Student: Let's begin with the target surface, on the CUB domain-containing protein from Nippostrongylus brasiliensis. The antibody covers neighboring strands that show greasy side chains beside polar ones and two arginines, plus nearby loops rich in glycine. These are the sequences, numbered simply by counting along each chain.

Target: MQSLAVRVGYGNSMRDDFDLCHYWIKAQPGKKVQVTIRQISYGYGIDGCVFGGVELKPAKNATTPGYRFCNHNDKEKVITSEGELMPVTVFGRASVMQTILMYKAI

Starting template, heavy and light: VH: EVKLVESGGGLVKPGGSLKLSCAASGFTLSSYYMSWVRQTADKRLEWVASIINGGYTYYSGSVKGRFTISRDIARNILYLQMSSLRSEDTAMYYCAREQYRYFALDHWGQGTLVTVSS VL: DVVVTQTPLSLPVSLGDQASISCRSSEVMRDPDGNALIEWYLQKPGQSPKLLIYKASNRYPGVPDRFSGSGSGTDFTLKISRVEAEDLGVYYCFDANIESPKFGGGTKLEIK

Modelled complex:
Amino acid sequence: MQSLAVRVGYGNSMRDDFDLCHYWIKAQPGKKVQVTIRQISYGYGIDGCVFGGVELKPAKNATTPGYRFCNHNDKEKVITSEGELMPVTVFGRASVMQTILMYKAI
Amino acid sequence: EVKLVESGGGLVKPGGSLKLSCAASGFTLSSYYMSWVRQTADKRLEWVASIINGGYTYYSGSVKGRFTISRDIARNILYLQMSSLRSEDTAMYYCAREQYRYFALDHWGQGTLVTVSS
Amino acid sequence: DVVVTQTPLSLPVSLGDQASISCRSSEVMRDPDGNALIEWYLQKPGQSPKLLIYKASNRYPGVPDRFSGSGSGTDFTLKISRVEAEDLGVYYCFDANIESPKFGGGTKLEIK
């Protein structure tokens, strides 16, 4: 089990463009990635994640939409990838926001 | 120039209350995560509390329910309200700024001494 | 709870020696680039602590290049290649875990 901390956003200003953090969590061949949302900061959870959030893309097909999470109440939700990779995007365009993800290979 | 100045320390009896202040200059408090860290006489350092963007707070288990971190953004002052004080709360209390990209306490004040004694 | 173990407790040296301080943390949080959230601070006598190393191996601006941090997994090391008099004081390892930050017990670097 690994803990991942991600911070995105802009000091005290809001901008039209998102501050983005893109990365992939990769498991060993033959294993899947399980991600648990440990924490999402206050302030994200408004109207379709317009200020920021976390996108997880568990599907093998890159054109399949991911799941977006931006509510404080999304903590402890678990997403499992179909294959060895879990693409992750953390995005924010308001004040700096913090996300903690836990992950493991299964 | 980044500067942090703590105040409000002193002698207090067990069970008492005390409110610490940290005046910040050279930066805006709301743009940084802020922490209180204390140092006991044996030189051990202990993280006490943090306040991050949006006003979300974290507390060490030793102080949770007894201490409250808060801030006045307009005056650029960080606070630590301490209640139900115990002798083990005796320490030098530092205010520290966290650079959010580094996850690190890059500026510390000079500290204010709190003594909890009968 | 996170447990941070720092060794040695005291490190007597001669000026110009290399010094090495060890830190082990029971739980290590990482950023997306895989950097461990482990830090080193120096507290000189009569002063507040000052940041030396962040994310295990990055020197904070203004820190001399004789300081280096390294480590993997749960084990981390601070090295000073040539100890100078201004390096004396207490060194602290810090696990910057967001929910349970913990300092090591400290290492006093002192002259023999």

Tutor: On the target, L4, A5, V6 and I100 supply much of the grease, and R7 and R38 the positive charge. Heavy E98 pairs with R7 and light E99 with R38. Poses and effects alike are computed from interface scores, not measured by experiment.

Student: The first mutant combines heavy Y100->E in CDR-H3, light M29->W in CDR-L1 and light I98->Q in CDR-L3. How does it fare?

Tutor: Predicted binding is sharply reduced, so the template stays. There, Y100 sits against target V96 and its backbone hydrogen-bonds to R7, M29 lies against S3, A5 and I100, and I98 covers Q98 and I100. The mutant's pose is too uncertain to read new contacts. Putting a charge and a polar amide where greasy contact was made may hurt, but that is an inference, and the three swaps aren't separated.

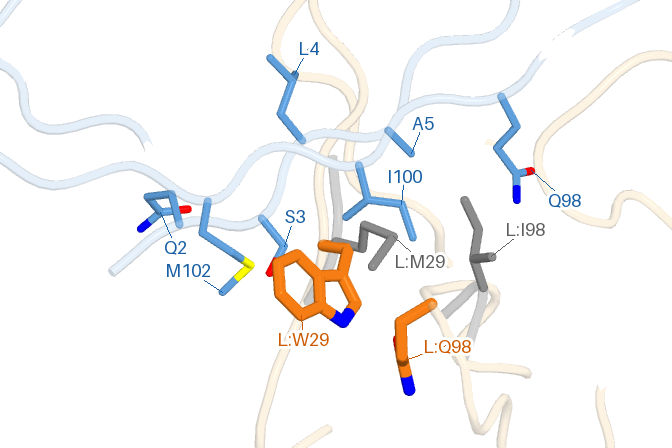
Light M29->W and I98->Q laid onto the template's pose, near target S3, A5, Q98 and I100; old side chains are gray, new ones orange and target residues blue. These views use one predicted model apiece and draw its polar contacts as dashes; the text goes by what most predictions agree on, which may be fewer bonds.

Student: Next, heavy S31->R in CDR-H1 with heavy F103->E in CDR-H3?

Tutor: This pair scores far below the template, which is kept. S31 had a hydrogen bond to target N12, while F103 rested on A5 and R7. No reliable pose shows what replaces them. An acid at 103 could in principle attract R7, yet it gives up a greasy ring, which I infer is a poor trade beside A5. The arginine might be at fault instead.

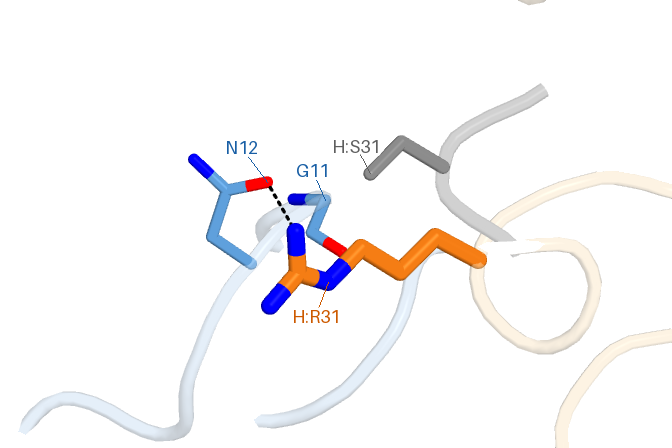
Heavy S31->R near target G11 and N12.

Student: What about heavy Y33->L in CDR-H1 together with heavy F103->Y?

Tutor: It is computed to be strongly unfavorable, and the template stands. Both original rings contact target R7, and F103 also reaches A5. The modelled pose can't be trusted, so the contacts don't explain the drop, and nothing here tells us which swap matters.

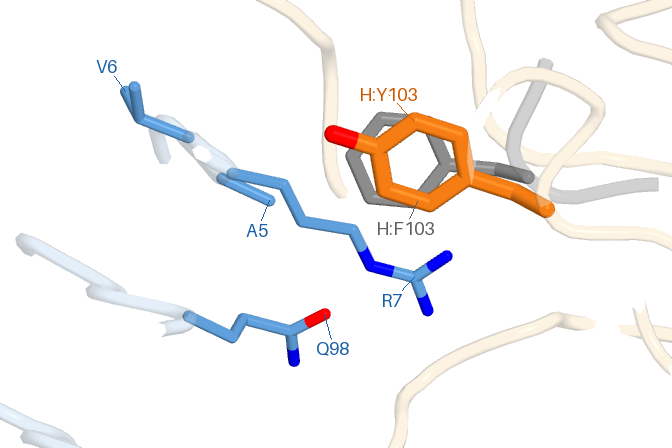
Heavy F103->Y near target A5 and R7.

Student: And heavy Y33->E with heavy E98->D, which puts acids at both positions?

Tutor: Predicted binding is again greatly reduced, with no change of template. Y33 had its ring against R7, and E98 formed a salt bridge with that same arginine. Aspartate keeps the charge but is shorter, so it may reach R7 less well; that is only an inference, since the pose is unclear and Y33->E came along too.

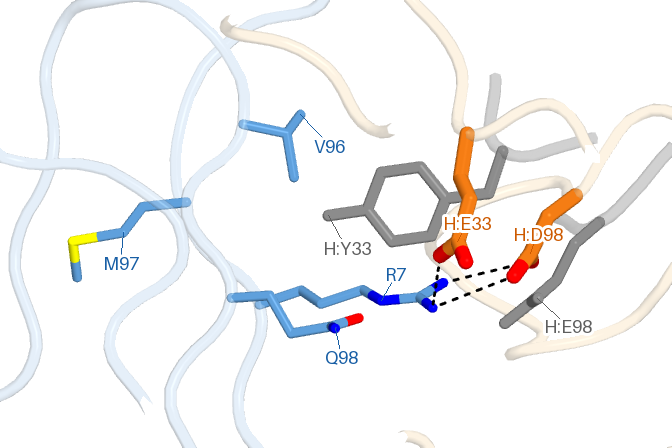
Heavy Y33->E and E98->D near target R7, V96 and Q98.

Student: Now a single swap, heavy Y56->F in CDR-H2.

Tutor: Predicted binding is essentially unchanged, so it isn't carried forward. The tyrosine touches target Y42 and H72; the phenylalanine keeps H72 and loses Y42. The two side chains differ only by a hydroxyl, which I infer adds little here.

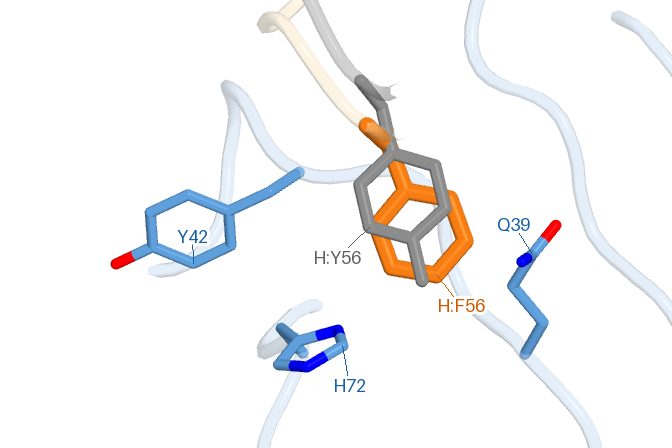
Heavy Y56->F near target Y42 and H72.

Student: Heavy Y56->Q, light R30->I in CDR-L1 and light I98->L, all together?

Tutor: This mutant scores above the template and replaces it. I30 now covers target Q2 and L4 while its backbone still bonds with S3 and A5. L98 keeps Q98 and I100 and adds A5. Q56, by contrast, has only a faint touch on Y42. Elsewhere the backbone of light V28 gains a bond to Q2, while heavy Y58 loses one to Q98 and light P32 loses Y23. Greasy side chains suit L4 and A5, a likely reason for the gain, though the trio isn't split.

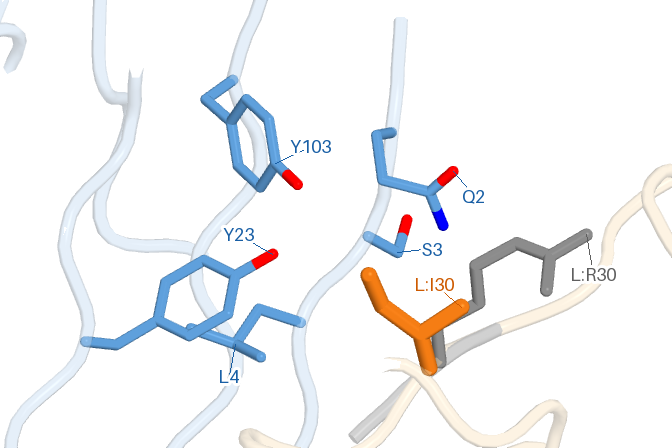
Light R30->I near target Q2, S3 and L4.

Student: From that new template, what do heavy Y33->I and heavy Y100->G do?

Tutor: Predicted binding is reduced, and the template remains. Y33 now sits against R7 and V96, but I33 scarcely meets R7. G100 has no steady contact, where Y100 had V96 and a backbone bond to R7. Heavy I52 and R101 pick up contacts with V96 and R7, yet Y58 lets go of Q39 and F103 of A5. The loss of two large aromatic side chains probably outweighs those gains, but the pair can't be divided.

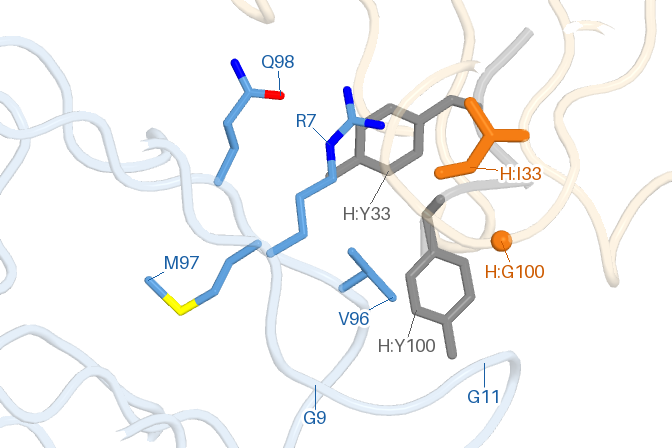
Heavy Y33->I and Y100->G near target R7, G11 and V96.

Student: Heavy Y100->H, light V28->A and light L98->N?

Tutor: The trio is computed to be highly unfavorable, so the template holds. It puts at risk Y100's contacts with R7 and V96, V28's backbone bond to Q2, and L98's cover over A5, Q98 and I100. With no dependable pose, I can only infer that polar asparagine suits that greasy patch badly; the other two swaps may contribute.

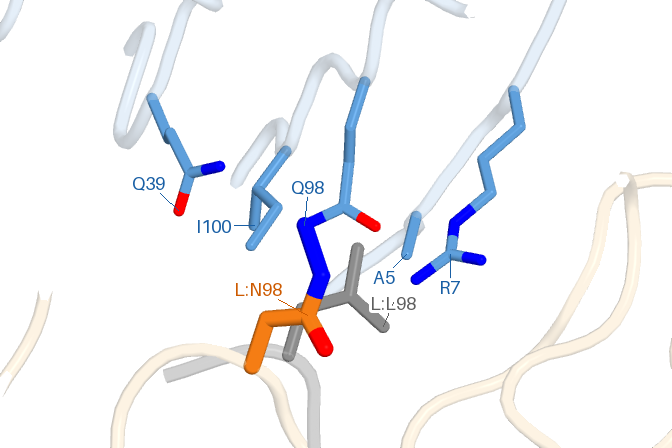
Light L98->N near target A5, Q98 and I100.

Student: Heavy I52->L, alone, in CDR-H2?

Tutor: It scores level with the template and isn't adopted. I52 grazes target S41 and Q98, whereas L52 settles against Q98. Both are greasy and similar in size, which fits so small an effect.

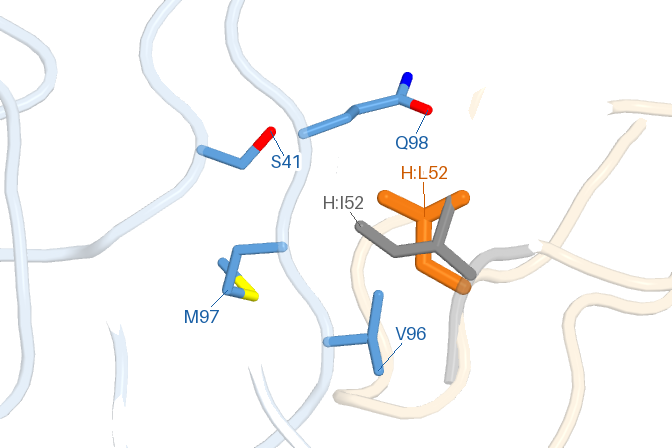
Heavy I52->L near target S41 and Q98.

Student: Then heavy Y33->L, heavy N53->D in CDR-H2 and light L98->I.

Tutor: Predicted binding stays about the same, and so does the template. L33 makes only slight contact with R7 and Q98. D53 leans on G11, S95 and V96 and bonds to the backbone of V96, where N53 bonded to that of G11. I98 keeps all three of L98's neighbors, as a similar greasy side chain plausibly would. Heavy S30, Q56 and Y58 gain hydrogen bonds, to N12, the backbone of Y42 and Q98, without a net benefit. Opposing effects could be hidden in the trio.

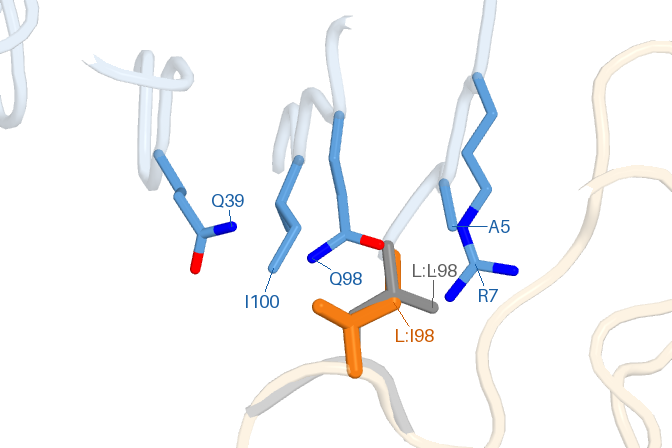
Light L98->I near target A5, Q98 and I100.

Student: Heavy Y33->F by itself?

Tutor: This one is computed to be favorable and becomes the template. F33 keeps the ring against R7 and V96, and Q56 gains a hydrogen bond to the backbone of Y42. Since only a hydroxyl is removed, I infer that the ring is what counts here and the hydroxyl is dispensable.

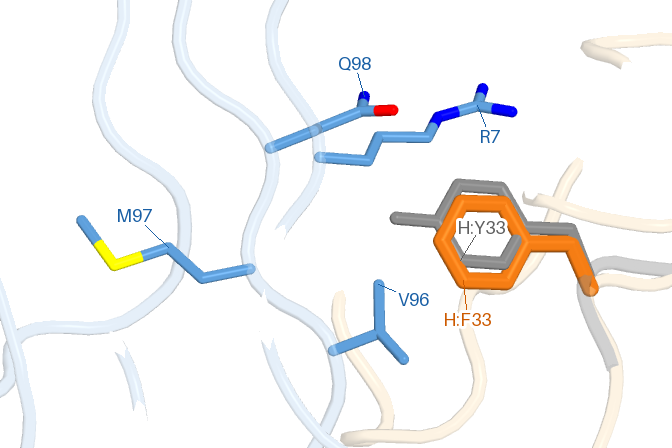
Heavy Y33->F near target R7 and V96.

Student: Heavy I52->L returns, now with heavy Y102->L in CDR-H3.

Tutor: Predicted binding is improved, and the pair is carried forward. L52 again settles against Q98. Residue 102 has no steady target contact before or after. Meanwhile S31 and Y100 gain side-chain bonds to the backbone of G11, and Y100 rests on that glycine too. I52->L alone was neutral on an earlier template, so Y102->L or the combination may matter, but the contacts don't show how.

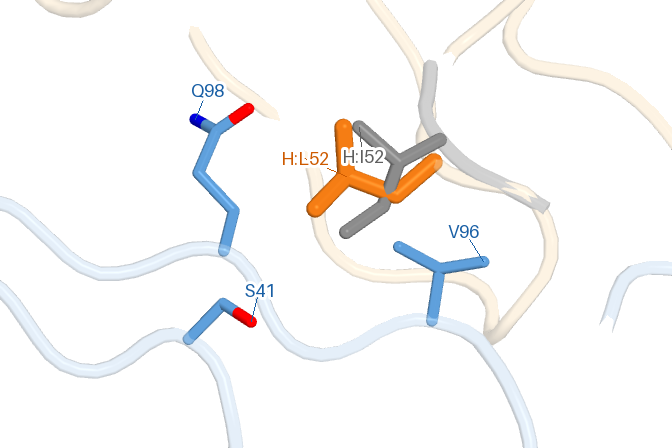
Heavy I52->L near target S41, V96 and Q98.

Student: Heavy Y100->L and light I30->L?

Tutor: The mutant scores below the template, which stays. L100 keeps the backbone bond to R7 but loses G11 and V96; leucine has no hydroxyl to bond with G11, a plausible part of the cost. L30 holds Q2 and its backbone bonds but gives up L4. S31's bond to G11 and L52's contact with Q98 also go, while S30 and V28 gain bonds to N12 and Q2. The two swaps' shares are unknown.

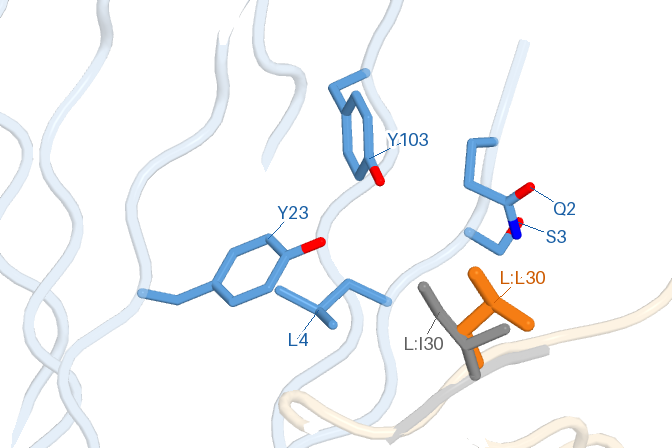
Light I30->L near target Q2, S3 and L4.

Student: Light L37->S, a lone swap in CDR-L1?

Tutor: Predicted binding falls steeply, and the template is retained. L37 only grazes A5, and S37 has no steady contact. The bonds from S31 and Y100 to G11 vanish as well, although they belong to the heavy chain. Serine is smaller and polar, so lost greasy bulk may be involved, but the contacts don't fully account for so large a drop.

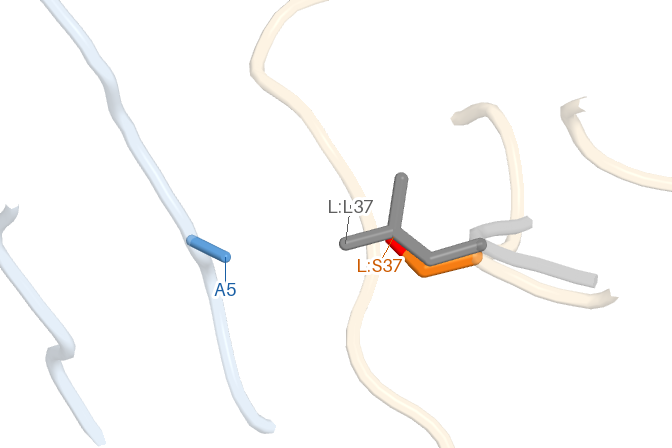
Light L37->S near target A5.

Student: And light V28->I, D31->E and L37->Y, all in CDR-L1?

Tutor: Together they are computed to be severely unfavorable, so the template is unchanged. The originals touch the target only lightly: V28 at Q2 and S3, D31 at L4 and A5, L37 at A5. All three replacements are larger, so crowding is a possible cause, but the pose is unreliable and no single swap can be blamed.

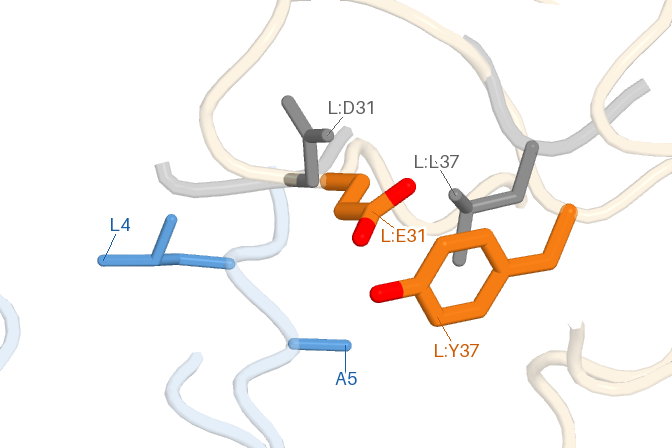
Light D31->E and L37->Y near target L4 and A5.

Student: Which design ends up on top?

Tutor: The template set by heavy I52->L with Y102->L, which also carries heavy Y33->F and Y56->Q and light R30->I and I98->L. It is predicted to bind far better than the start.

Best design, heavy and light: VH: EVKLVESGGGLVKPGGSLKLSCAASGFTLSSYFMSWVRQTADKRLEWVASILNGGQTYYSGSVKGRFTISRDIARNILYLQMSSLRSEDTAMYYCAREQYRLFALDHWGQGTLVTVSS VL: DVVVTQTPLSLPVSLGDQASISCRSSEVMIDPDGNALIEWYLQKPGQSPKLLIYKASNRYPGVPDRFSGSGSGTDFTLKISRVEAEDLGVYYCFDANLESPKFGGGTKLEIK

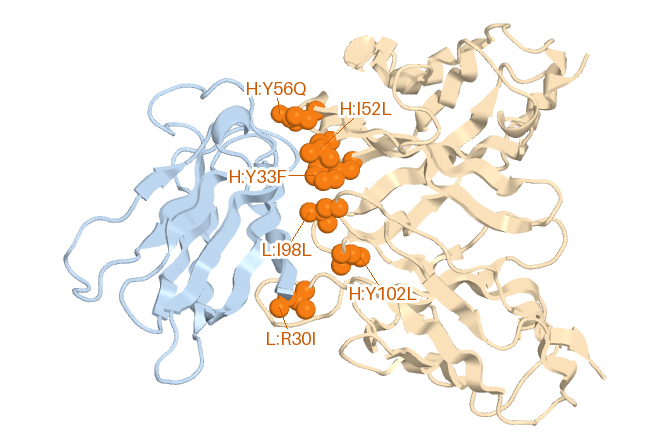
The whole complex, target pale blue and binder pale orange, with the side chains that differ from the start as orange spheres.

Student: So what does this target want from a binder?

Tutor: The predictions favor grease from the light chain against L4, A5 and I100: M29, I30, P32 and L98. At 98, leucine and isoleucine look interchangeable, while both mutants with a polar amide there fail, always in company. Light L37 deserves keeping, since serine alone is costly.

On the heavy chain, they favor an aromatic ring at 33 beside R7 and V96, best without the hydroxyl; leucine there is unsettled, failing in one combination and neutral in another. Y100 is worth keeping for V96, R7 and G11: glutamate, glycine, histidine and leucine all appear in losing mutants, though never alone. F103 looks similar, with less evidence. Position 56 is tolerant.

For charge, keep heavy E98 facing R7, with the caveat that aspartate was tried only alongside another swap. Light E99 pairs with R38 throughout the readable design, but no swap tests it. Above all, avoid placing polar or charged side chains against the greasy strands.